Interviewer: What surface does this minibinder cover on its target, ATP synthase subunit delta from Gammaproteobacteria?

The target sequence is: MSEYITIARPYAKAVFDLANKNSKSLEEWDSFLSYLSSIVSDSSIVSIIKNRTINYNDKSRMIISFFDNFDTTLDKEISTYFNNFVYVLAYYGRLLCISDVHFVYKQYMNQALGCVDALVKVPCDINSYQKDDIVNSLAKRFDKKVNALFEVEENLLGGFCVKIGDSVLDASIIGNLQSLSSKIML

The starting binder is: SEEEEEERDERALRKLRIFLEKAEELREEFKKANGGGSGKEAVKEFIKLALELMRAIMEADEEEQ

In silico complex, binder last:
Amino acid sequence: MSEYITIARPYAKAVFDLANKNSKSLEEWDSFLSYLSSIVSDSSIVSIIKNRTINYNDKSRMIISFFDNFDTTLDKEISTYFNNFVYVLAYYGRLLCISDVHFVYKQYMNQALGCVDALVKVPCDINSYQKDDIVNSLAKRFDKKVNALFEVEENLLGGFCVKIGDSVLDASIIGNLQSLSSKIML
Amino acid sequence: SEEEEEERDERALRKLRIFLEKAEELREEFKKANGGGSGKEAVKEFIKLALELMRAIMEADEEEQ
């Protein structure tokens, strides 16, 4: 994770506390932060954000133009909070921290919903049965619903690695996954 | 140089203004083509299109202002 994650935690906590007042608001904020992350990751957008001649109001208006007035079913109060959040980040020069804010927010949201996100790095492409086995083993171990994303990492020797939240777990640390790792390596 | 940086900054501001105008037009066309343009999937698709627009504007080197 980036060096900006310490800076991002207060923003993520504030957003989560606001969103947690309504469970539908939790998922709306997740979608919103995902939109922002996509926007601010673009090199052209980064160039504008770093331009010190462009004031924070103009930066905010640019970013808001990507999503504002699009979803008419969205509560106007929540839509206002979304716009205000962009202005706050722009004012304090934190727009480039948005991906870290989203990452930390997602951890809070998943904990409140009884879910975990897992990034599973495997040494080779695996079939759907193997993926299901991994997901079921993780769900049993953590007693939670697991949202798994699989990545192939060719340099990964002998087994697989699981990242949950900001923690990295070796498959050998989780007993049931040791057995599963052996089956995958076959 | 300081003059080259100021010229670059001024070009960025002009291109940002152009983006804001064209993005509004793009949004209206997208909504018409997408049957009203609502929902999270529509927002994600529009973001991709608007980023392509921004890149095209930023890559235009030969604009007379």

Designer: Its two helices cover a largely helical, hydrophobic patch formed by target Y35, I39, I45, I48, M62 and F66, bordered by loops and polar residues. The structures and binding effects here are computed, so experiments might show something different.

Interviewer: How would the binder replacements F30->I and L51->Q change the interaction?

Designer: They would weaken it greatly, by prediction, so the starting binder remains the parent sequence. Binder F30 rests on target F70, and binder L51 on target D42, I45 and F66. The mutant has no reliable placement. Polar glutamine may suit that patch poorly, but either replacement could be responsible.

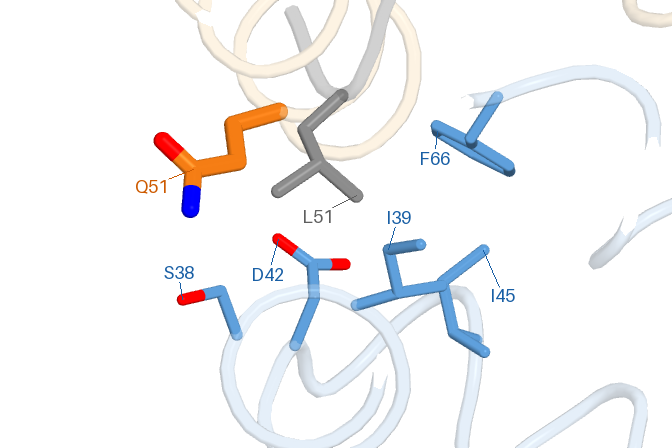
L51->Q overlaid on the parent pose near target D42, I45 and F66, with the old side chain gray, the new one orange and target residues blue. Dashes in these pictures mark polar contacts in a single prediction; a bond that most other predictions lack is treated as absent in the text.

Interviewer: What does F46->L do to affinity?

Designer: It sharply reduces predicted affinity. Binder F46 lies against target F66 and F70, and with leucine no convincing complex emerges. Leucine is still hydrophobic, so the ring's size and flat shape probably matter.

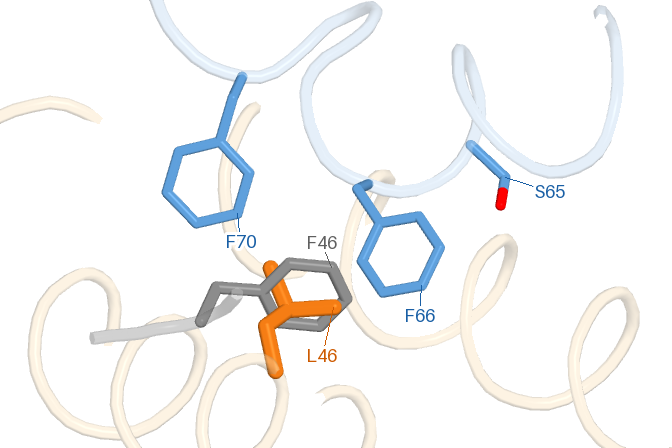
F46->L overlaid on the parent pose beside target S65, F66 and F70.

Interviewer: Is K31->R harmful or helpful?

Designer: Neither, the predictions suggest, so it isn't kept. Both residues touch target F70 and hydrogen-bond to the backbone of target N69. Arginine also bonds to the F70 backbone, without evident benefit.

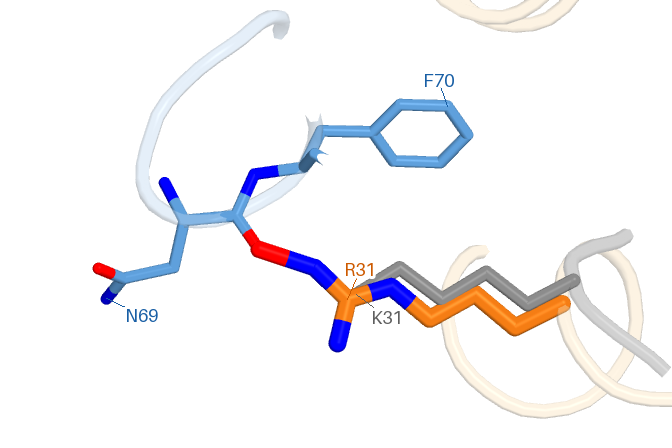
K31->R beside target N69 and F70.

Interviewer: True or false: A12->E strengthens binding.

Designer: True, predicted binding improves greatly, and this mutant becomes the parent sequence. Alanine, on the first helix, only grazes target N51 and I54, whereas glutamate reaches far enough to hydrogen-bond with target S47 and N51, which probably explains the gain. Binder D9 also shifts from target T53 to N51, and binder L20 meets target M62.

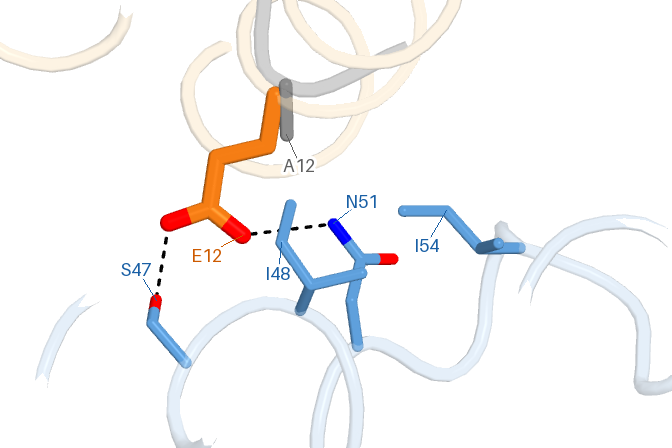
A12->E among target S47, I48, N51 and I54.

Interviewer: Should E12->G be considered a downgrade from that parent sequence?

Designer: Yes, a predicted downgrade, so glutamate stays. Glycine loses both hydrogen bonds and merely brushes target I48, N51 and I54. It may also loosen the helix.

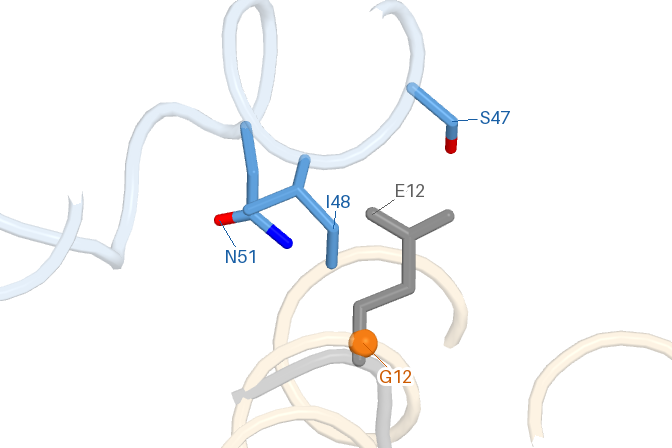
E12->G near target S47, I48 and N51.

Interviewer: How would D9->T change the interaction?

Designer: It would be expected to weaken it. Binder D9 sits against target N51 and bonds to it through its own backbone. Threonine bonds to target T53 instead, and binder L20 leaves target M62. The new bond apparently doesn't repay those losses.

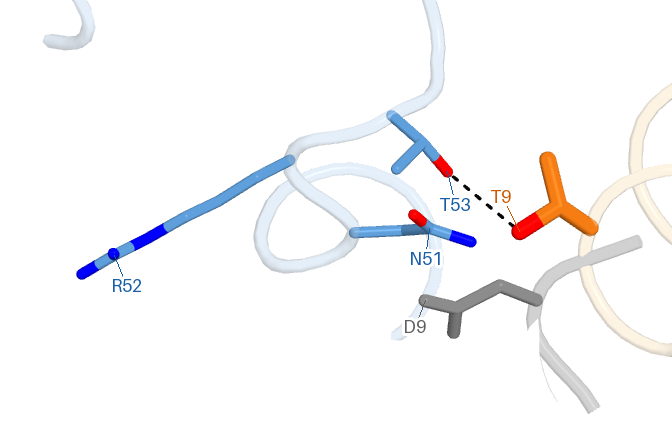
D9->T beside target N51, R52 and T53.

Interviewer: What does M58->G do to affinity?

Designer: It reduces computed affinity severely. Binder M58, on the second helix, covers target I48, and the glycine mutant cannot be placed with confidence. Lost hydrophobic cover and a floppier helix could both contribute.

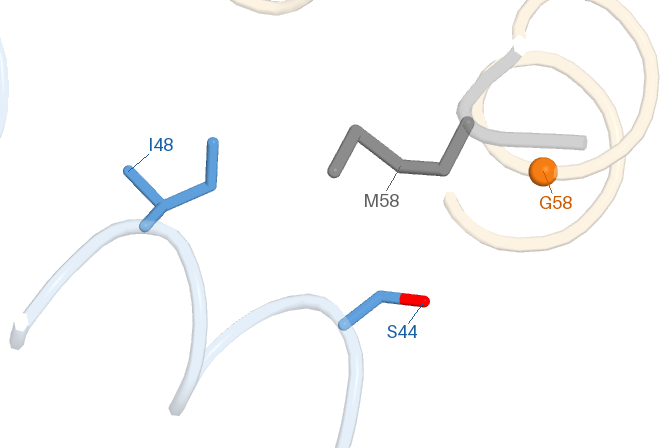
M58->G overlaid on the parent pose near target S44 and I48.

Interviewer: Is A23->V with G37->R harmful or helpful?

Designer: Helpful, by prediction, and both enter the parent sequence. Neither original residue holds a steady contact. Valine, in the first helix, just skims target S65, while arginine, in the loop, finds no lasting partner. Binder E12 now also nestles against target S47, but the contacts don't really explain the gain or show which replacement supplies it.

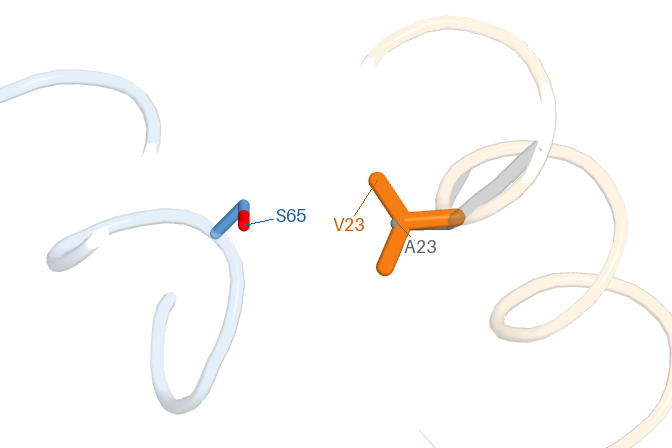
A23->V beside target S65.

Interviewer: True or false: D9->E, K32->A and M54->F together strengthen binding.

Designer: False; modelled binding is essentially unchanged, and the parent sequence stands. Binder E9 keeps the contacts with target N51 and adds a salt bridge and a hydrogen bond to target R52. Binder position 32 has no steady partner either way. Binder M54 lies on target I45, I48 and M62, and phenylalanine extends that to S44. Binder R8 and E12 gain contacts too, while binder L16 loses target I48. Added contacts need not add up to an advantage.

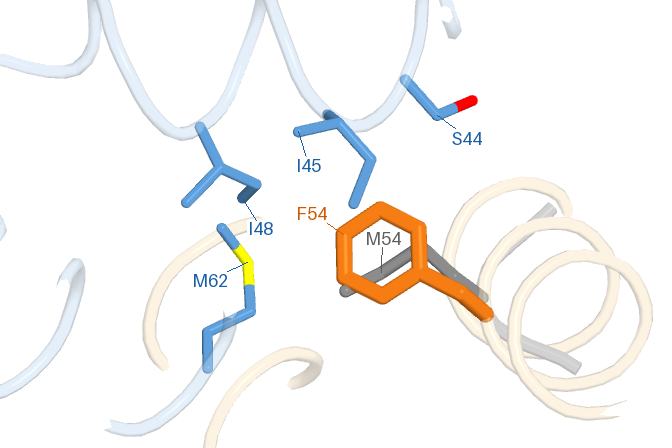
M54->F among target S44, I45, I48 and M62.

Interviewer: Is the mutant with D9->E, L13->K and V43->T a downgrade?

Designer: No, a predicted upgrade, and it becomes the parent sequence. Binder E9 holds target N51 and also touches T53. Lysine keeps leucine's contact with target I54 and adds a hydrogen bond to the T53 backbone, as suits a long carbon chain with a polar tip. Threonine keeps valine's contact with target Y35 but gives up F67 and F70. Elsewhere, binder R27 gains a salt bridge to target D68, and binder L20 loses target M62. This mutant alone can't apportion the credit.

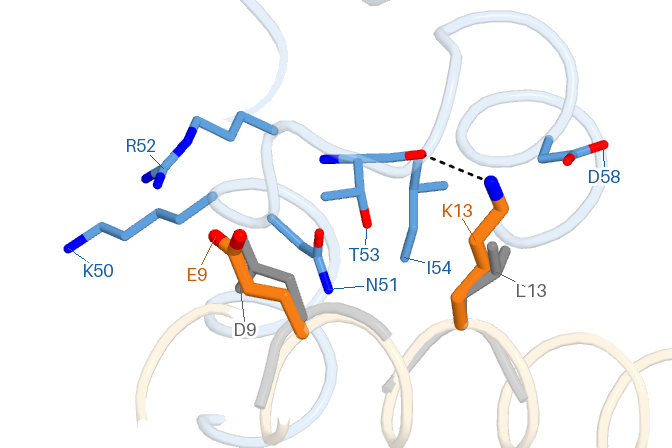
D9->E and L13->K near target N51, R52, T53 and I54.

Interviewer: How would K13->L, K31->R and M54->F change the interaction?

Designer: They would weaken it, according to the predictions. Leucine still touches target I54 but cannot make lysine's bond to the T53 backbone, and binder E9 loses T53 too. Binder K31 has no steady partner by now, and arginine only grazes target D68 and F70. Phenylalanine adds target S44 and F66 to methionine's contacts. The lost hold on T53 is a plausible cause.

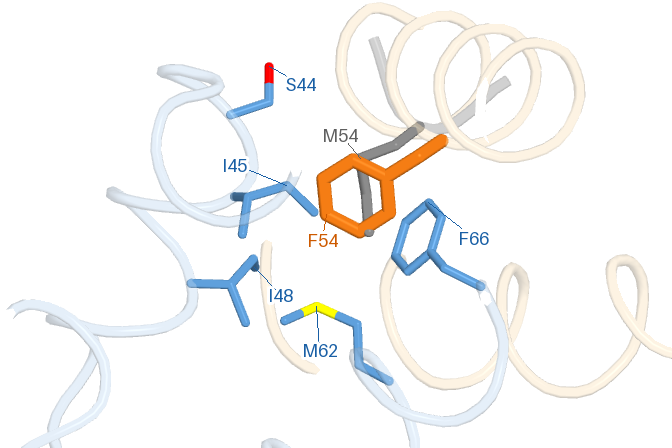
M54->F among target S44, I45, I48, M62 and F66.

Interviewer: What do K31->R and K32->A do to affinity?

Designer: They leave predicted affinity about where it is, and neither is kept. The lysines have no steady target contact, nor does alanine. Arginine forms a salt bridge with target D68, and binder R8 bonds to target S47. Exposed polar pairs may gain little because water competes for them.

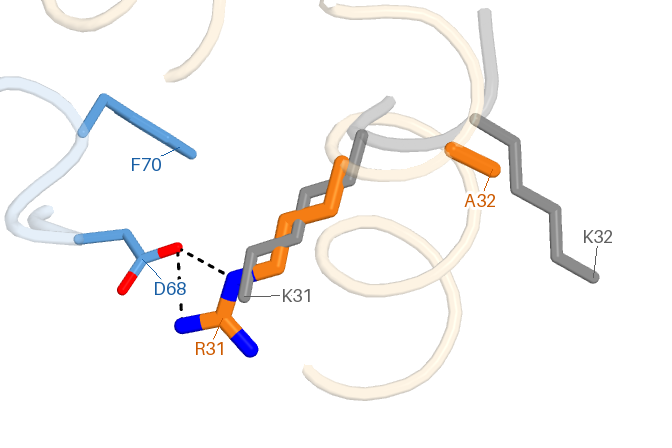
K31->R and K32->A with target D68 and F70.

Interviewer: Is K31->R with M54->F harmful or helpful?

Designer: Neither, as modelled. Arginine again pairs with target D68 and phenylalanine adds target S44, but binder L16 and F19 lose target I48 and M62, respectively. This mutant differs from the one with K13->L, K31->R and M54->F only in keeping binder K13, which points to that lysine's value.

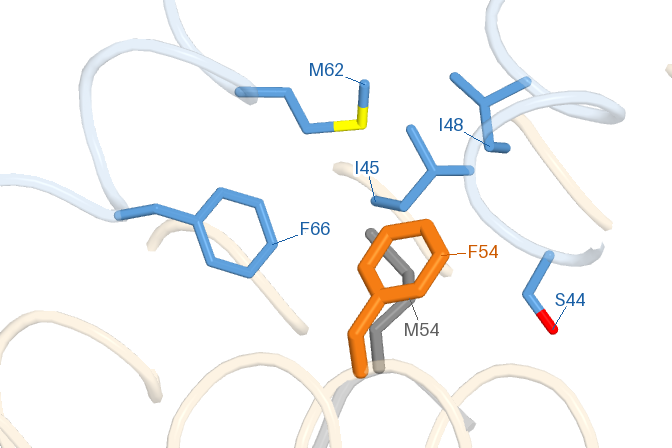
M54->F beside target S44, I45, I48, M62 and F66.

Interviewer: True or false: R8->K, R17->K and K31->R strengthen binding.

Designer: False; expected binding hardly moves, so none is adopted. Before and after, binder position 8 only brushes target S47 and position 17 has no steady partner. Binder R31 gains a salt bridge to target D68 and a bond to its backbone, again to little effect.

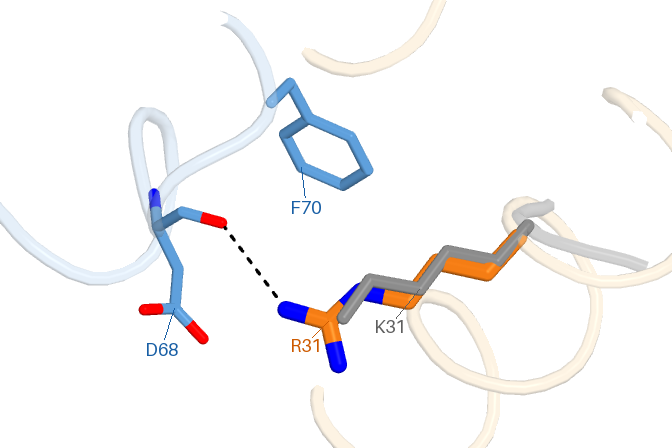
K31->R beside target D68 and F70.

Interviewer: Should E10->R, L16->K and F30->A together count as a downgrade?

Designer: Yes, a large predicted downgrade, with no dependable bound arrangement. In the parent sequence, binder E10 and F30 only skim target T53 and N69, respectively, while binder L16 nestles among target I48, I54 and M62. Burying a charge there is a likely cause, though the other replacements can't be cleared.

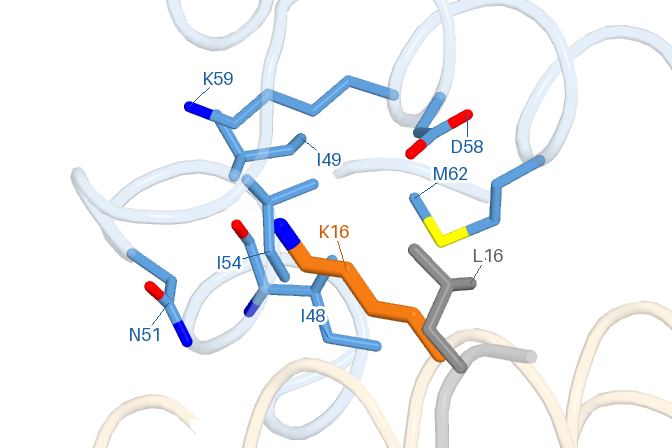
L16->K overlaid on the parent pose near target I48, I54 and M62.

Interviewer: How would M54->R change the interaction?

Designer: It would greatly weaken the modelled interaction. Of methionine's partners, target I45, I48 and M62, arginine retains only I48. Binder M58 also loses target I48, and binder R27 its salt bridge to target D68. A charged group seems ill suited to this greasy patch.

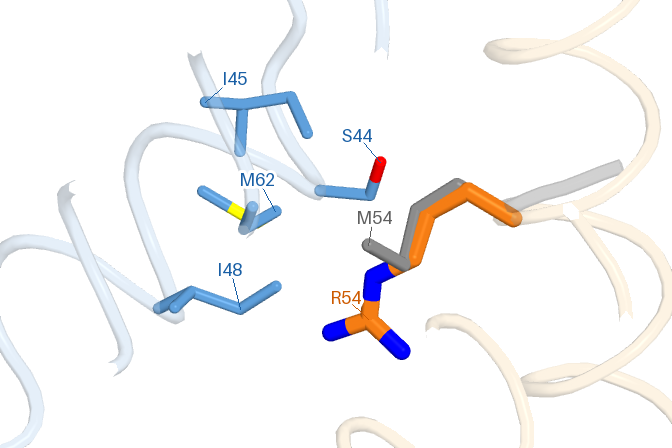
M54->R among target S44, I45, I48 and M62.

Interviewer: What do R17->K and M54->F do to affinity?

Designer: They leave computed affinity much the same, so the parent sequence stays. Binder position 17 still has no steady partner. Phenylalanine keeps methionine's contacts and adds target S44, while binder R8, E12 and K13 gain contacts and binder L16, F19 and R27 lose some. The changes seem to balance.

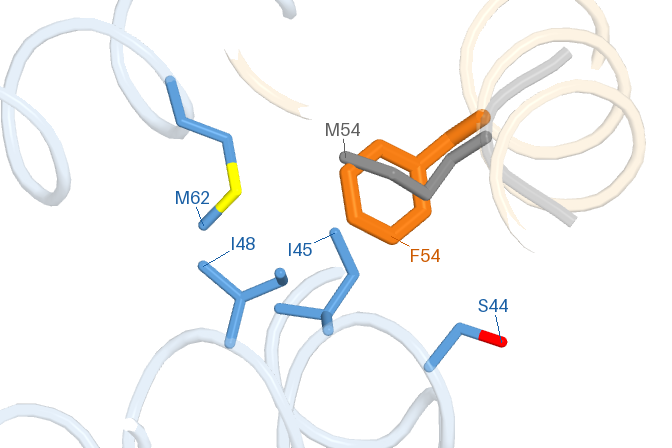
M54->F near target S44, I45, I48 and M62.

Interviewer: Which design comes out best overall?

Designer: The one carrying D9->E, A12->E, L13->K, A23->V, G37->R and V43->T. It is predicted to bind far better than the start, with a confidently modelled interface.

Its sequence is: SEEEEEEREEREKRKLRIFLEKVEELREEFKKANGGRSGKEATKEFIKLALELMRAIMEADEEEQ

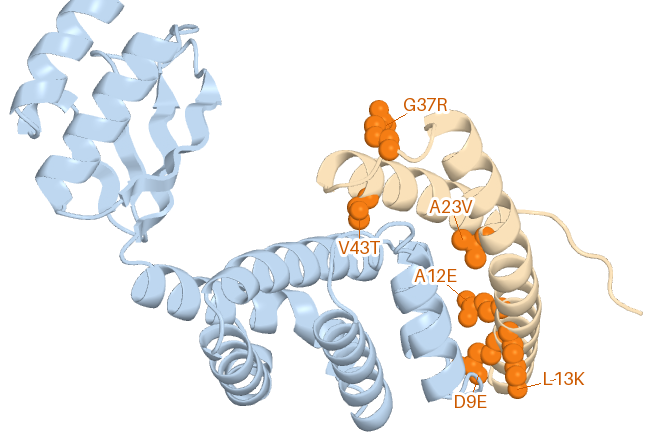
The final complex, with the target pale blue, the binder pale orange and side chains that differ from the start as orange spheres.

Interviewer: What does this target want from a binder?

Designer: The predictions favor a hydrophobic center. That means an aromatic ring at binder position 46 against target F66, and large nonpolar side chains at binder positions 16, 54 and 58 around target I48. Methionine and phenylalanine serve about equally at 54. Binder F19, I47 and L51 complete the cover.

At the edge, they favor hydrogen bonds from binder E12 to target S47 and N51, and from binder K13 to the target T53 backbone, with an acidic residue at binder position 9 beside target N51. Extra bonds from arginine at binder position 31 bring no evident gain.

In the binder, they disfavor leucine at 46, arginine at 54, glycine at 12 or 58, and threonine at 9. Polar or charged residues at 16 and 51, and removing the ring at 30, also look risky, though those replacements appear only in combination.